Biochemist: The target is an Asp23 family protein with a cell envelope-related function, from Pseudonocardia.
Target sequence: MNDIDVTDMNDTDIPVPPESGSCADTTHQAAAAVAAAVRACPLVAGLHPGDRDHTRTDHPDRDPVLGVRLDAGTVVVGVVGYHPTRVEDLARAVRRAVRGLHPDADVTVCVEDMLPTGPEPQ
Starting binder: GLHVRLTHHPDESLEQFAARVIAVLRDNRVKDEEDLRPFGVRIPDPNSPEGRRVAAYVNRRIREFLAAQ

Computed backbone of the complex, before any changes:
């Protein structure tokens, strides 16, 4: 492929599988713990649910955990980083945070933007 | 897996956006098309004539950047 991948920032929603009812509390609690660990990383400017709002963990009674989705042995994390941080350093930090809670997890890191300021301006 | 996206923001000119994309690629030591694989951009209405022009311009700047590596 010779061209950079282009997506529509105004894209429509893709259908999401229905949530299972009986393990919603356990899944939401696990996602919240992951989000807290990722948010603690200095290289992470914030969590991000993706352009279609699909990287999240919903609950019928609690606020959604934005930026974390738990898919059967895979943890998907959406983050915003700081320019000029290397994406591999950001991804490594996020994976380390997730694996601190789930040592065997397969972790997908989605970097949803890179802010124009460095890691210190917060 | 790793996925990276850079969004063209409404208050950013095409030149500013392209420069930011190149700066990120440079900072991440992208040297060839294999290194480019996890990267993508978000452009408003990319199938419109204007969106296609923006995408084409950004891709030209990326090809020039890779050729200079």
């Amino acid at each position: 492929m010779n061209d950079i991948d282009v997506t529509d920032m105004n894209d429509t929603d893709i259908p999401v599988p229905p949530e299972s009812g009986s393990c919603a509390d356990t899944t939401h609690q696990a996602a919240a713990a992951v989000a807290a660990a990722v948010r603690a990383c200095p290289l992470v400017a914030g969590l991000h649910p993706g352009d279609r709002d699909h990287t999240r963990t919903d609950h019928p009674d609690r606020d959604p955990v934005l930026g974390v989705r738990l898919d059967a042995g895979t943890v998907v994390v959406g983050v915003v980083g700081y320019h000029p941080t290397r994406v591999e350093d950001l991804a490594r930090a996020v994976r380390r945070a997730v694996r601190g809670l789930h040592p065997d997890a397969d972790v997908t890191v989605c970097v949803e933007d890179m802010l124009p300021t460095g890691p210190e301006p917060q | 897996g790793l996925h990276v996206r850079l969004t063209h923001h409404p208050d950013e000119s095409l030149e500013q956006f392209a420069a930011r994309v190149i700066a990120v690629l440079r900072d991440n030591r992208v040297k060839d098309e294999e290194d480019l694989r996890p990267f993508g951009v978000r452009i408003p209405d990319p199938n419109s004539p204007e969106g296609r022009r923006v995408a084409a311009y950004v891709n030209r700047r990326i090809r020039e950047f890779l050729a200079a590596q």
Every structure and every ranking we discuss is computed; no affinity has been measured. The first candidate carries H8F + N28W, with binder residue 8 in a loop and 28 on helix 1. How does it compare with the starting design?

Structural biologist: The pair is predicted to leave binding about where it was, so the starting design remains the current lead. Binder N28 packs on target R86 and V87, and its side chain hydrogen-bonds to the backbone of V87. W28 gives that up for a hydrogen bond to target E88, while binder V24 picks up packing on V87. H8 has only a faint contact with target M9, and F8 has no lasting one. The binder also shifts, so the even result may reflect contacts exchanged rather than a site that ignores change.

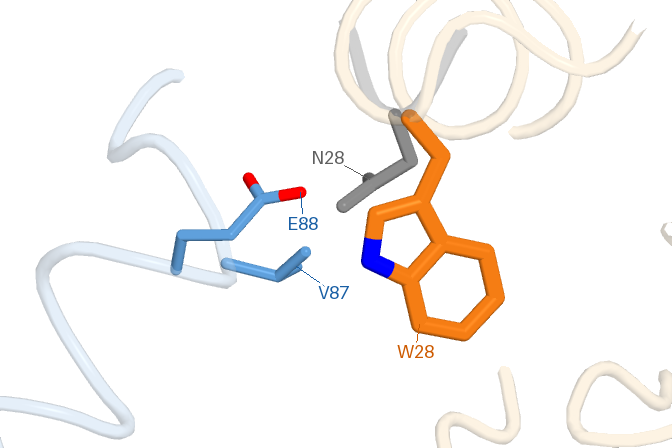
N28W with the old binder laid onto the new pose: old side chain gray, new one orange, target residues V87 and E88 blue. Each close-up shows one of several predicted models, with close polar atoms joined by dashes; the text follows the consensus of the predictions, so the two can differ.

Biochemist: Next is L6K + P44K: one lysine on strand 1, the other in the loop after strand 2. What happens?

Structural biologist: This candidate is predicted to impair binding, and the lead stays put. L6 packs on target M114 and P44 on target M9; with both lysines in place, the model finds no dependable arrangement for either. Charge replacing a greasy side chain beside a methionine is a plausible cause, but the two substitutions can't be separated here.

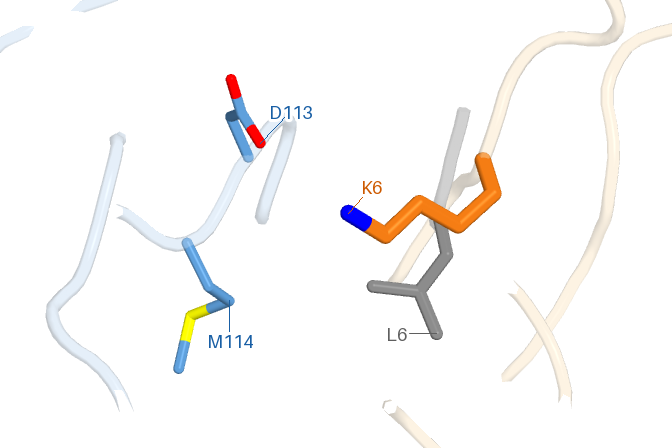
L6K, drawn with target residues D113 and M114.

Biochemist: E33D keeps the negative charge in the loop after helix 1 but shortens the side chain. Does that matter?

Structural biologist: Not noticeably: predicted affinity is essentially unchanged, and the lead isn't replaced. E33 packs on target N2, whereas the shorter D33 only grazes it. Binder L36 gains packing on target I4, which may offset the loss.

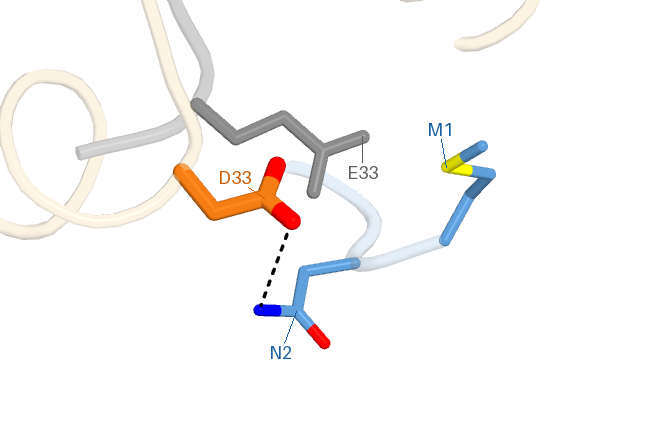
E33D, drawn with target residues M1 and N2.

Biochemist: Now L6R alone, still measured against the starting design. What does a single charged residue do at position 6?

Structural biologist: It is less likely to bind, by the model, so the lead is retained. The packing of L6 on target M114 has no reliable replacement, since R6 isn't placed with confidence. With no second substitution to share the blame, this supports the idea that a charged side chain suits this greasy contact poorly, even with acidic target residues nearby.

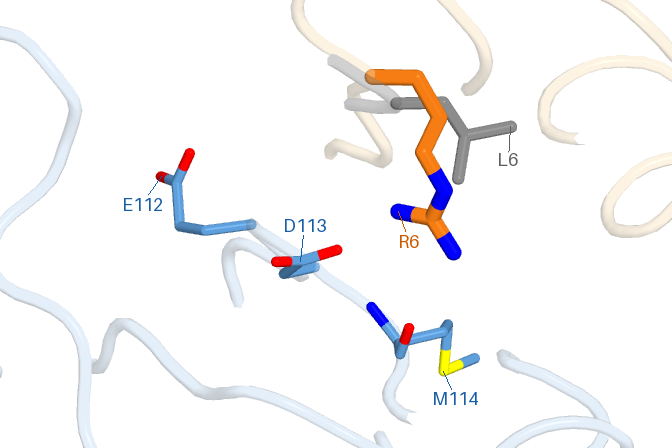
L6R, drawn with target residues E112, D113 and M114.

Biochemist: On helix 1, D27Q swaps an acid for a neutral amide. How does it fare?

Structural biologist: It is expected to enhance affinity, and D27Q becomes the current lead. D27 hydrogen-bonds to target H83 and packs on H83 and P84. Q27 keeps the packing, but its side chain now hydrogen-bonds to the backbone of P84. The longer, uncharged amide seems to suit this loop, though the gain could also have sources the contacts don't show. Binder H3 loses its packing on target C110 along the way.

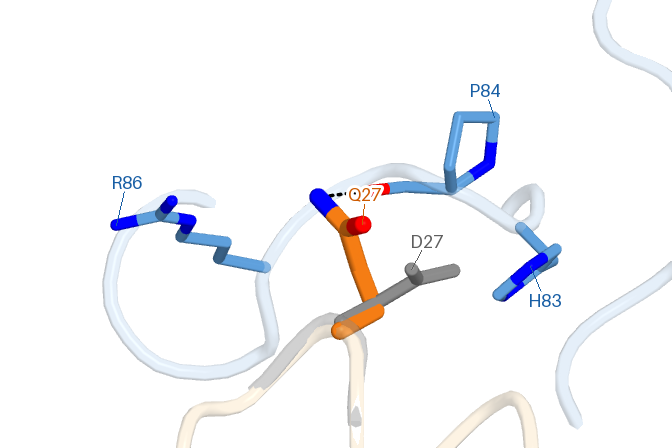
D27Q, drawn with target residues H83, P84 and R86.

Biochemist: With Q27 in place, R5V puts a small greasy residue in the middle of strand 1. What is the effect?

Structural biologist: R5V is predicted to diminish binding, so the Q27 design holds its place. The backbone pairing with target V111 survives, so the strand itself still docks. What goes is the positive charge, near target D51 and E112, and that is the likeliest cost. Nearby, binder L6 loses its packing on M114, and the R42 side chain loses its hydrogen bond to the backbone of E112.

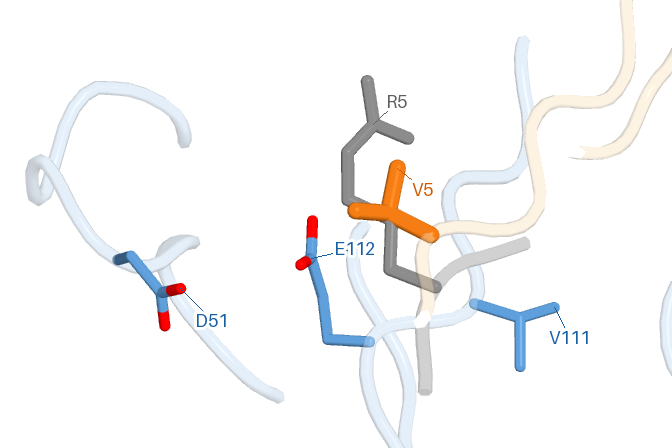
R5V, drawn with target residues D51, V111 and E112.

Biochemist: L2I, near the start of the same strand, only changes the shape of a greasy side chain. Is that enough to move the ranking?

Structural biologist: No clear change is predicted, and the lead is kept. L2 packs on target V109, while I2 packs on V87 and A91. Either way a greasy side chain meets a greasy surface, which fits the level outcome. Around it, binder R5 gains packing on E112, R20 on P116 and Q27 on R86, while R42 loses packing on D51.

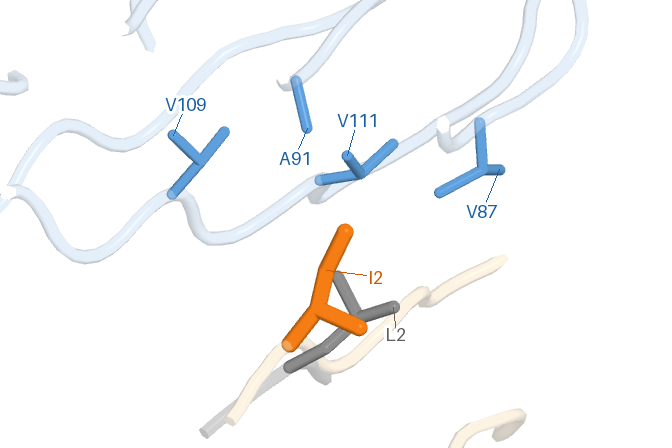
L2I with the old binder laid onto the new pose, drawn with target residues V87, A91, V109 and V111.

Biochemist: The next candidate combines V4S + R5I, neighbors on strand 1. What does the model say?

Structural biologist: The pair is expected to hurt binding badly, and it is not carried forward. V4 packs on target V87 and V111, and R5 pairs with V111 through its backbone; neither contact is recovered with confidence. S4 is smaller and more polar than valine, and I5 lacks arginine's charge. Both may contribute, but their shares are unknown.

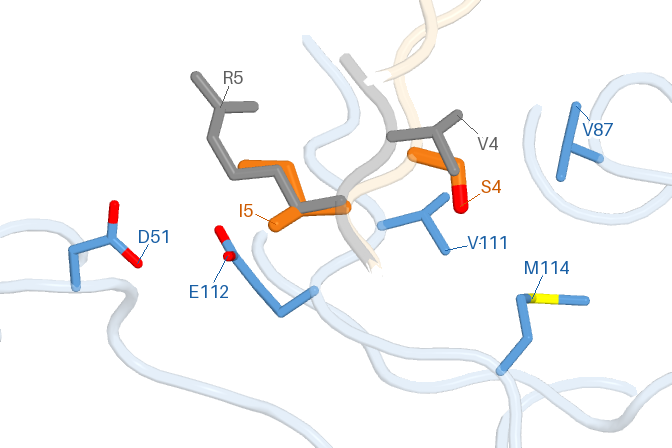
V4S and R5I, with the variant laid onto the earlier design's pose and target residues D51, V87, V111, E112 and M114.

Biochemist: R20M, on helix 1, trades a charged side chain for a flexible greasy one. Does the lead change?

Structural biologist: It doesn't; R20M is predicted to weaken binding. R20 forms a salt bridge with target D113, and M20 packs on H83 instead. The pose shifts, with binder L2 gaining packing on V87 and R5 on E112, while Q27 loses H83. Those gains apparently don't make up for the lost charge pairing.

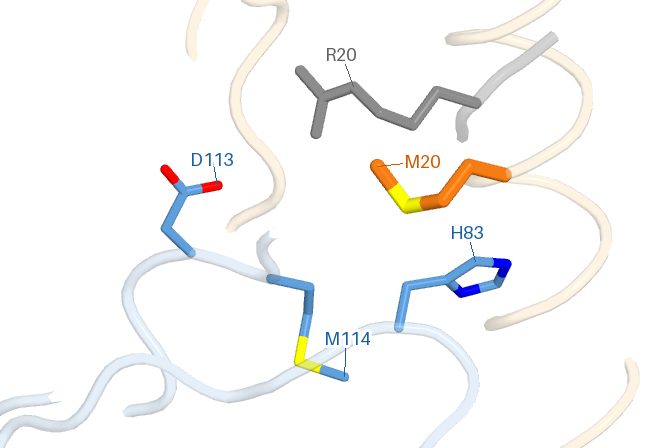
R20M, drawn with target residues H83, D113 and M114.

Biochemist: Back on strand 1, H3T replaces a bulky ring with a small polar side chain. How does this one rank?

Structural biologist: H3T is predicted to boost binding by a large margin, and it joins D27Q in the new lead. Residue 3 itself reveals little: both versions pair backbone to backbone with target V109 and V111. The visible gains lie elsewhere. R5 packs on E112, the T7 side chain hydrogen-bonds to the backbone of E112, and R20 packs on P116, against a loss of R42 packing on D51. The smaller residue may let the strand settle better, but that is an inference.

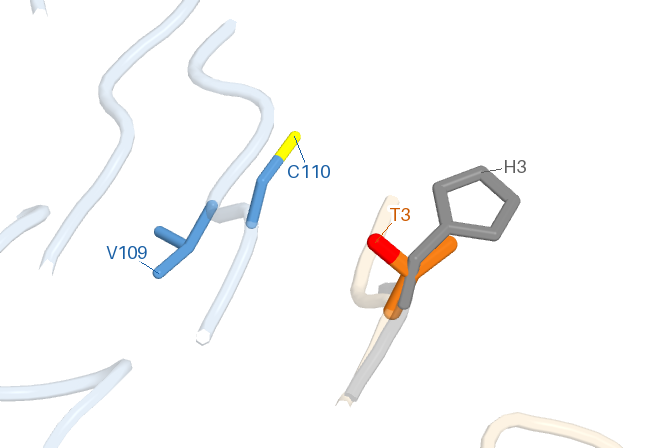
H3T with the old binder laid onto the new pose, drawn with target residues V109 and C110.

Biochemist: A23L enlarges a small residue on helix 1. What does the extra bulk do?

Structural biologist: It is much less likely to bind, by the model, and A23 remains. A23 only brushes target H83, and L23 gains no lasting contact of its own. Meanwhile binder T7 loses its hydrogen bond to the backbone of E112, Q27 loses H83, and R20 swaps P116 for H83. R42 regains packing on D51, but the overall pattern suggests that the larger side chain disturbs its neighbors.

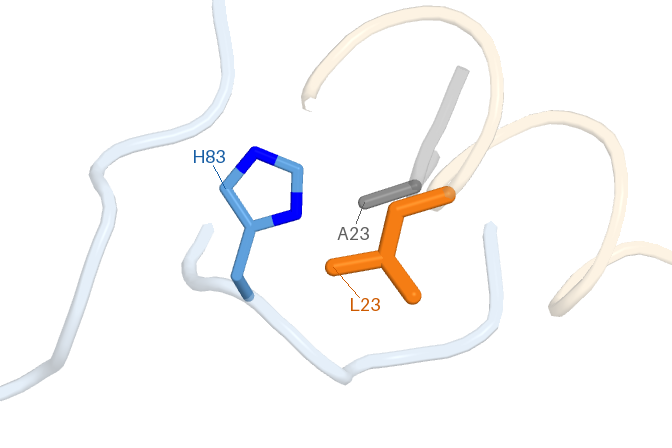
A23L, drawn with target residue H83.

Biochemist: D45L + I62M changes a loop and helix 2 together. Where does it land?

Structural biologist: Below the lead: the candidate is predicted to impair binding and is dropped. D45 sits only loosely against target D8, and I62 packs on target I4. Neither replacement makes a lasting contact, and the pose shifts. Losing the I4 packing may matter, but nothing here isolates either substitution.

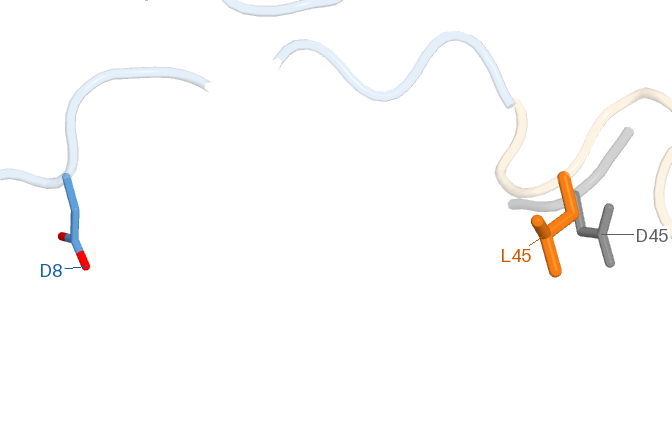
D45L, drawn with target residue D8.

Biochemist: On strand 2, R42F puts an aromatic ring where the lead has a positive charge. What follows?

Structural biologist: A large predicted loss of affinity, so R42 stays. R42 forms salt bridges with target D51 and E112, hydrogen-bonds through its side chain to the backbone of E112, and packs on target M9. F42 keeps only packing on D51. The binder shifts, and its R5 now pairs with E112, yet that doesn't rescue the ranking. An uncharged ring can't replace arginine's pairing with two acids.

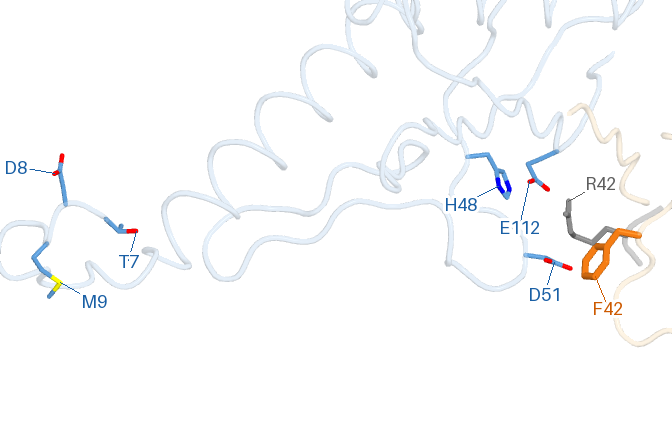
R42F, drawn with target residues T7, D8, M9, H48, D51 and E112.

Biochemist: T7M, at the end of strand 1, exchanges a polar side chain for a greasy one. Better, worse or neither?

Structural biologist: Neither: predicted binding holds steady, and the lead keeps T7. The T7 side chain hydrogen-bonds to the backbone of target E112; M7 loses that but packs on target M9. The binder's backbone hydrogen bond to D113 is present in both. One contact may simply pay for the other.

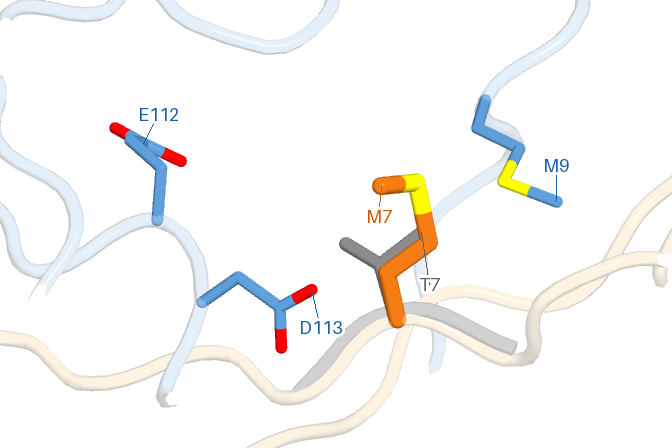
T7M, drawn with target residues M9, E112 and D113.

Biochemist: R5E + P44S reverses the charge at position 5 and changes the loop proline. How does it compare?

Structural biologist: It is expected to reduce affinity severely, and the lead is unchanged. In the lead, R5 forms a salt bridge with target D5, pairs through its backbone with V111 and D113, and packs on E112. None of this is reliably kept by E5, nor does S44 keep P44's packing on target M9. A negative charge among acidic residues should be repelled, though P44S may add to the damage.

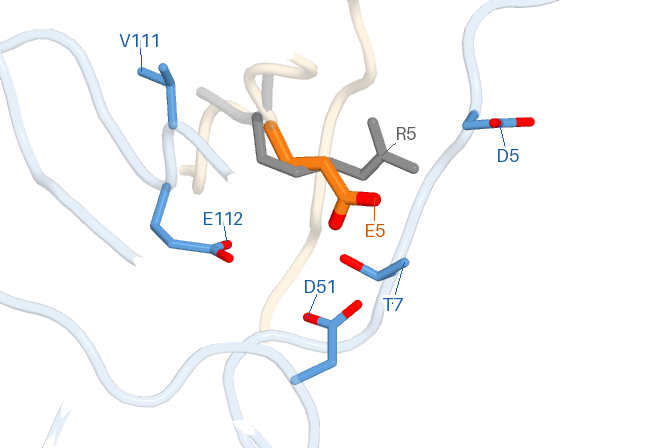
R5E with the variant laid onto the earlier design's pose, drawn with target residues D5, T7, D51, V111 and E112.

Biochemist: R5K + A55M keeps a positive charge at position 5 and enlarges a residue on helix 2. What is the verdict?

Structural biologist: This candidate is predicted to improve binding, and both substitutions enter the lead. K5 keeps the backbone pairing with V111 and D113 and the packing on E112, but its salt bridge is now with target D51 rather than D5. A55 barely meets target V6, and M55 shows no lasting contact. R29 also loses its packing on R86. The new salt bridge is a reasonable explanation, but A55M can't be ruled out as a contributor.

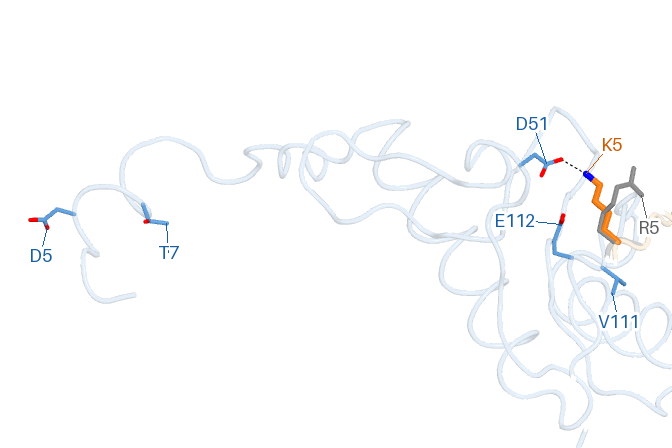
R5K, drawn with target residues D5, T7, D51, V111 and E112.

Biochemist: R20Q + R42H now changes both of those arginines at once. What does the model predict?

Structural biologist: A steep drop in binding, so the lead stands. R20 pairs with target D113, hydrogen-bonds through its side chain to the backbone of M114 and packs on P116; Q20 merely skims H83. R42's salt bridges with D51 and E112 also vanish, leaving H42 lightly touching D51. Binder K5 and T7 lose hydrogen bonds too. Weaker charge pairing is the likely theme, with the shares unresolved.

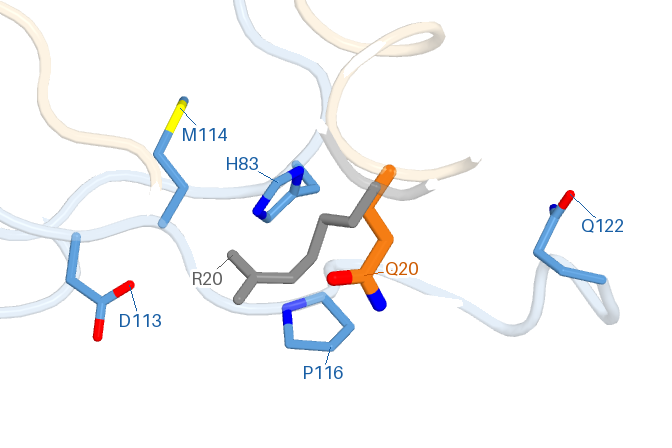
R20Q, drawn with target residues H83, D113, M114, P116 and Q122.

Biochemist: Which design is the overall best, then?

Structural biologist: The one carrying H3T + R5K + D27Q + A55M, which is predicted to bind far better than the starting design.
Final binder: GLTVKLTHHPDESLEQFAARVIAVLRQNRVKDEEDLRPFGVRIPDPNSPEGRRVMAYVNRRIREFLAAQ

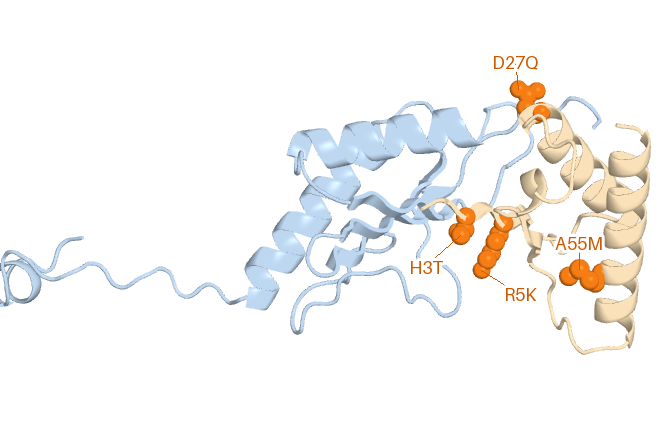
The whole final complex, target pale blue and binder pale orange, with the side chains that differ from the start as orange spheres.

Biochemist: What does this target want from a binder?

Structural biologist: The predictions favor a strand that pairs with target V109, V111 and D113, flanked by positive charge. Binder positions 20 and 42 favor arginine, facing D113 and the D51/E112 pair respectively. Position 5 favors a positive side chain: valine alone ranks lower, and isoleucine and glutamate do so in combinations. Lysine appears in the best design, though its advantage over arginine isn't separated from A55M.

Position 6 favors a greasy side chain against M114, and charge there is best avoided. Position 2 accepts leucine or isoleucine. Valine at 4 looks worth keeping for its packing on V87 and V111, but serine was only tested alongside R5I. Position 3 favors small threonine over histidine, position 27 favors glutamine over aspartate against the H83–P84 loop, and position 23 favors staying small. Position 7 tolerates threonine or methionine.

Above all, the model disfavors removing the positive charges that face the target's acidic patch. Whether any of these designs truly binds remains unknown.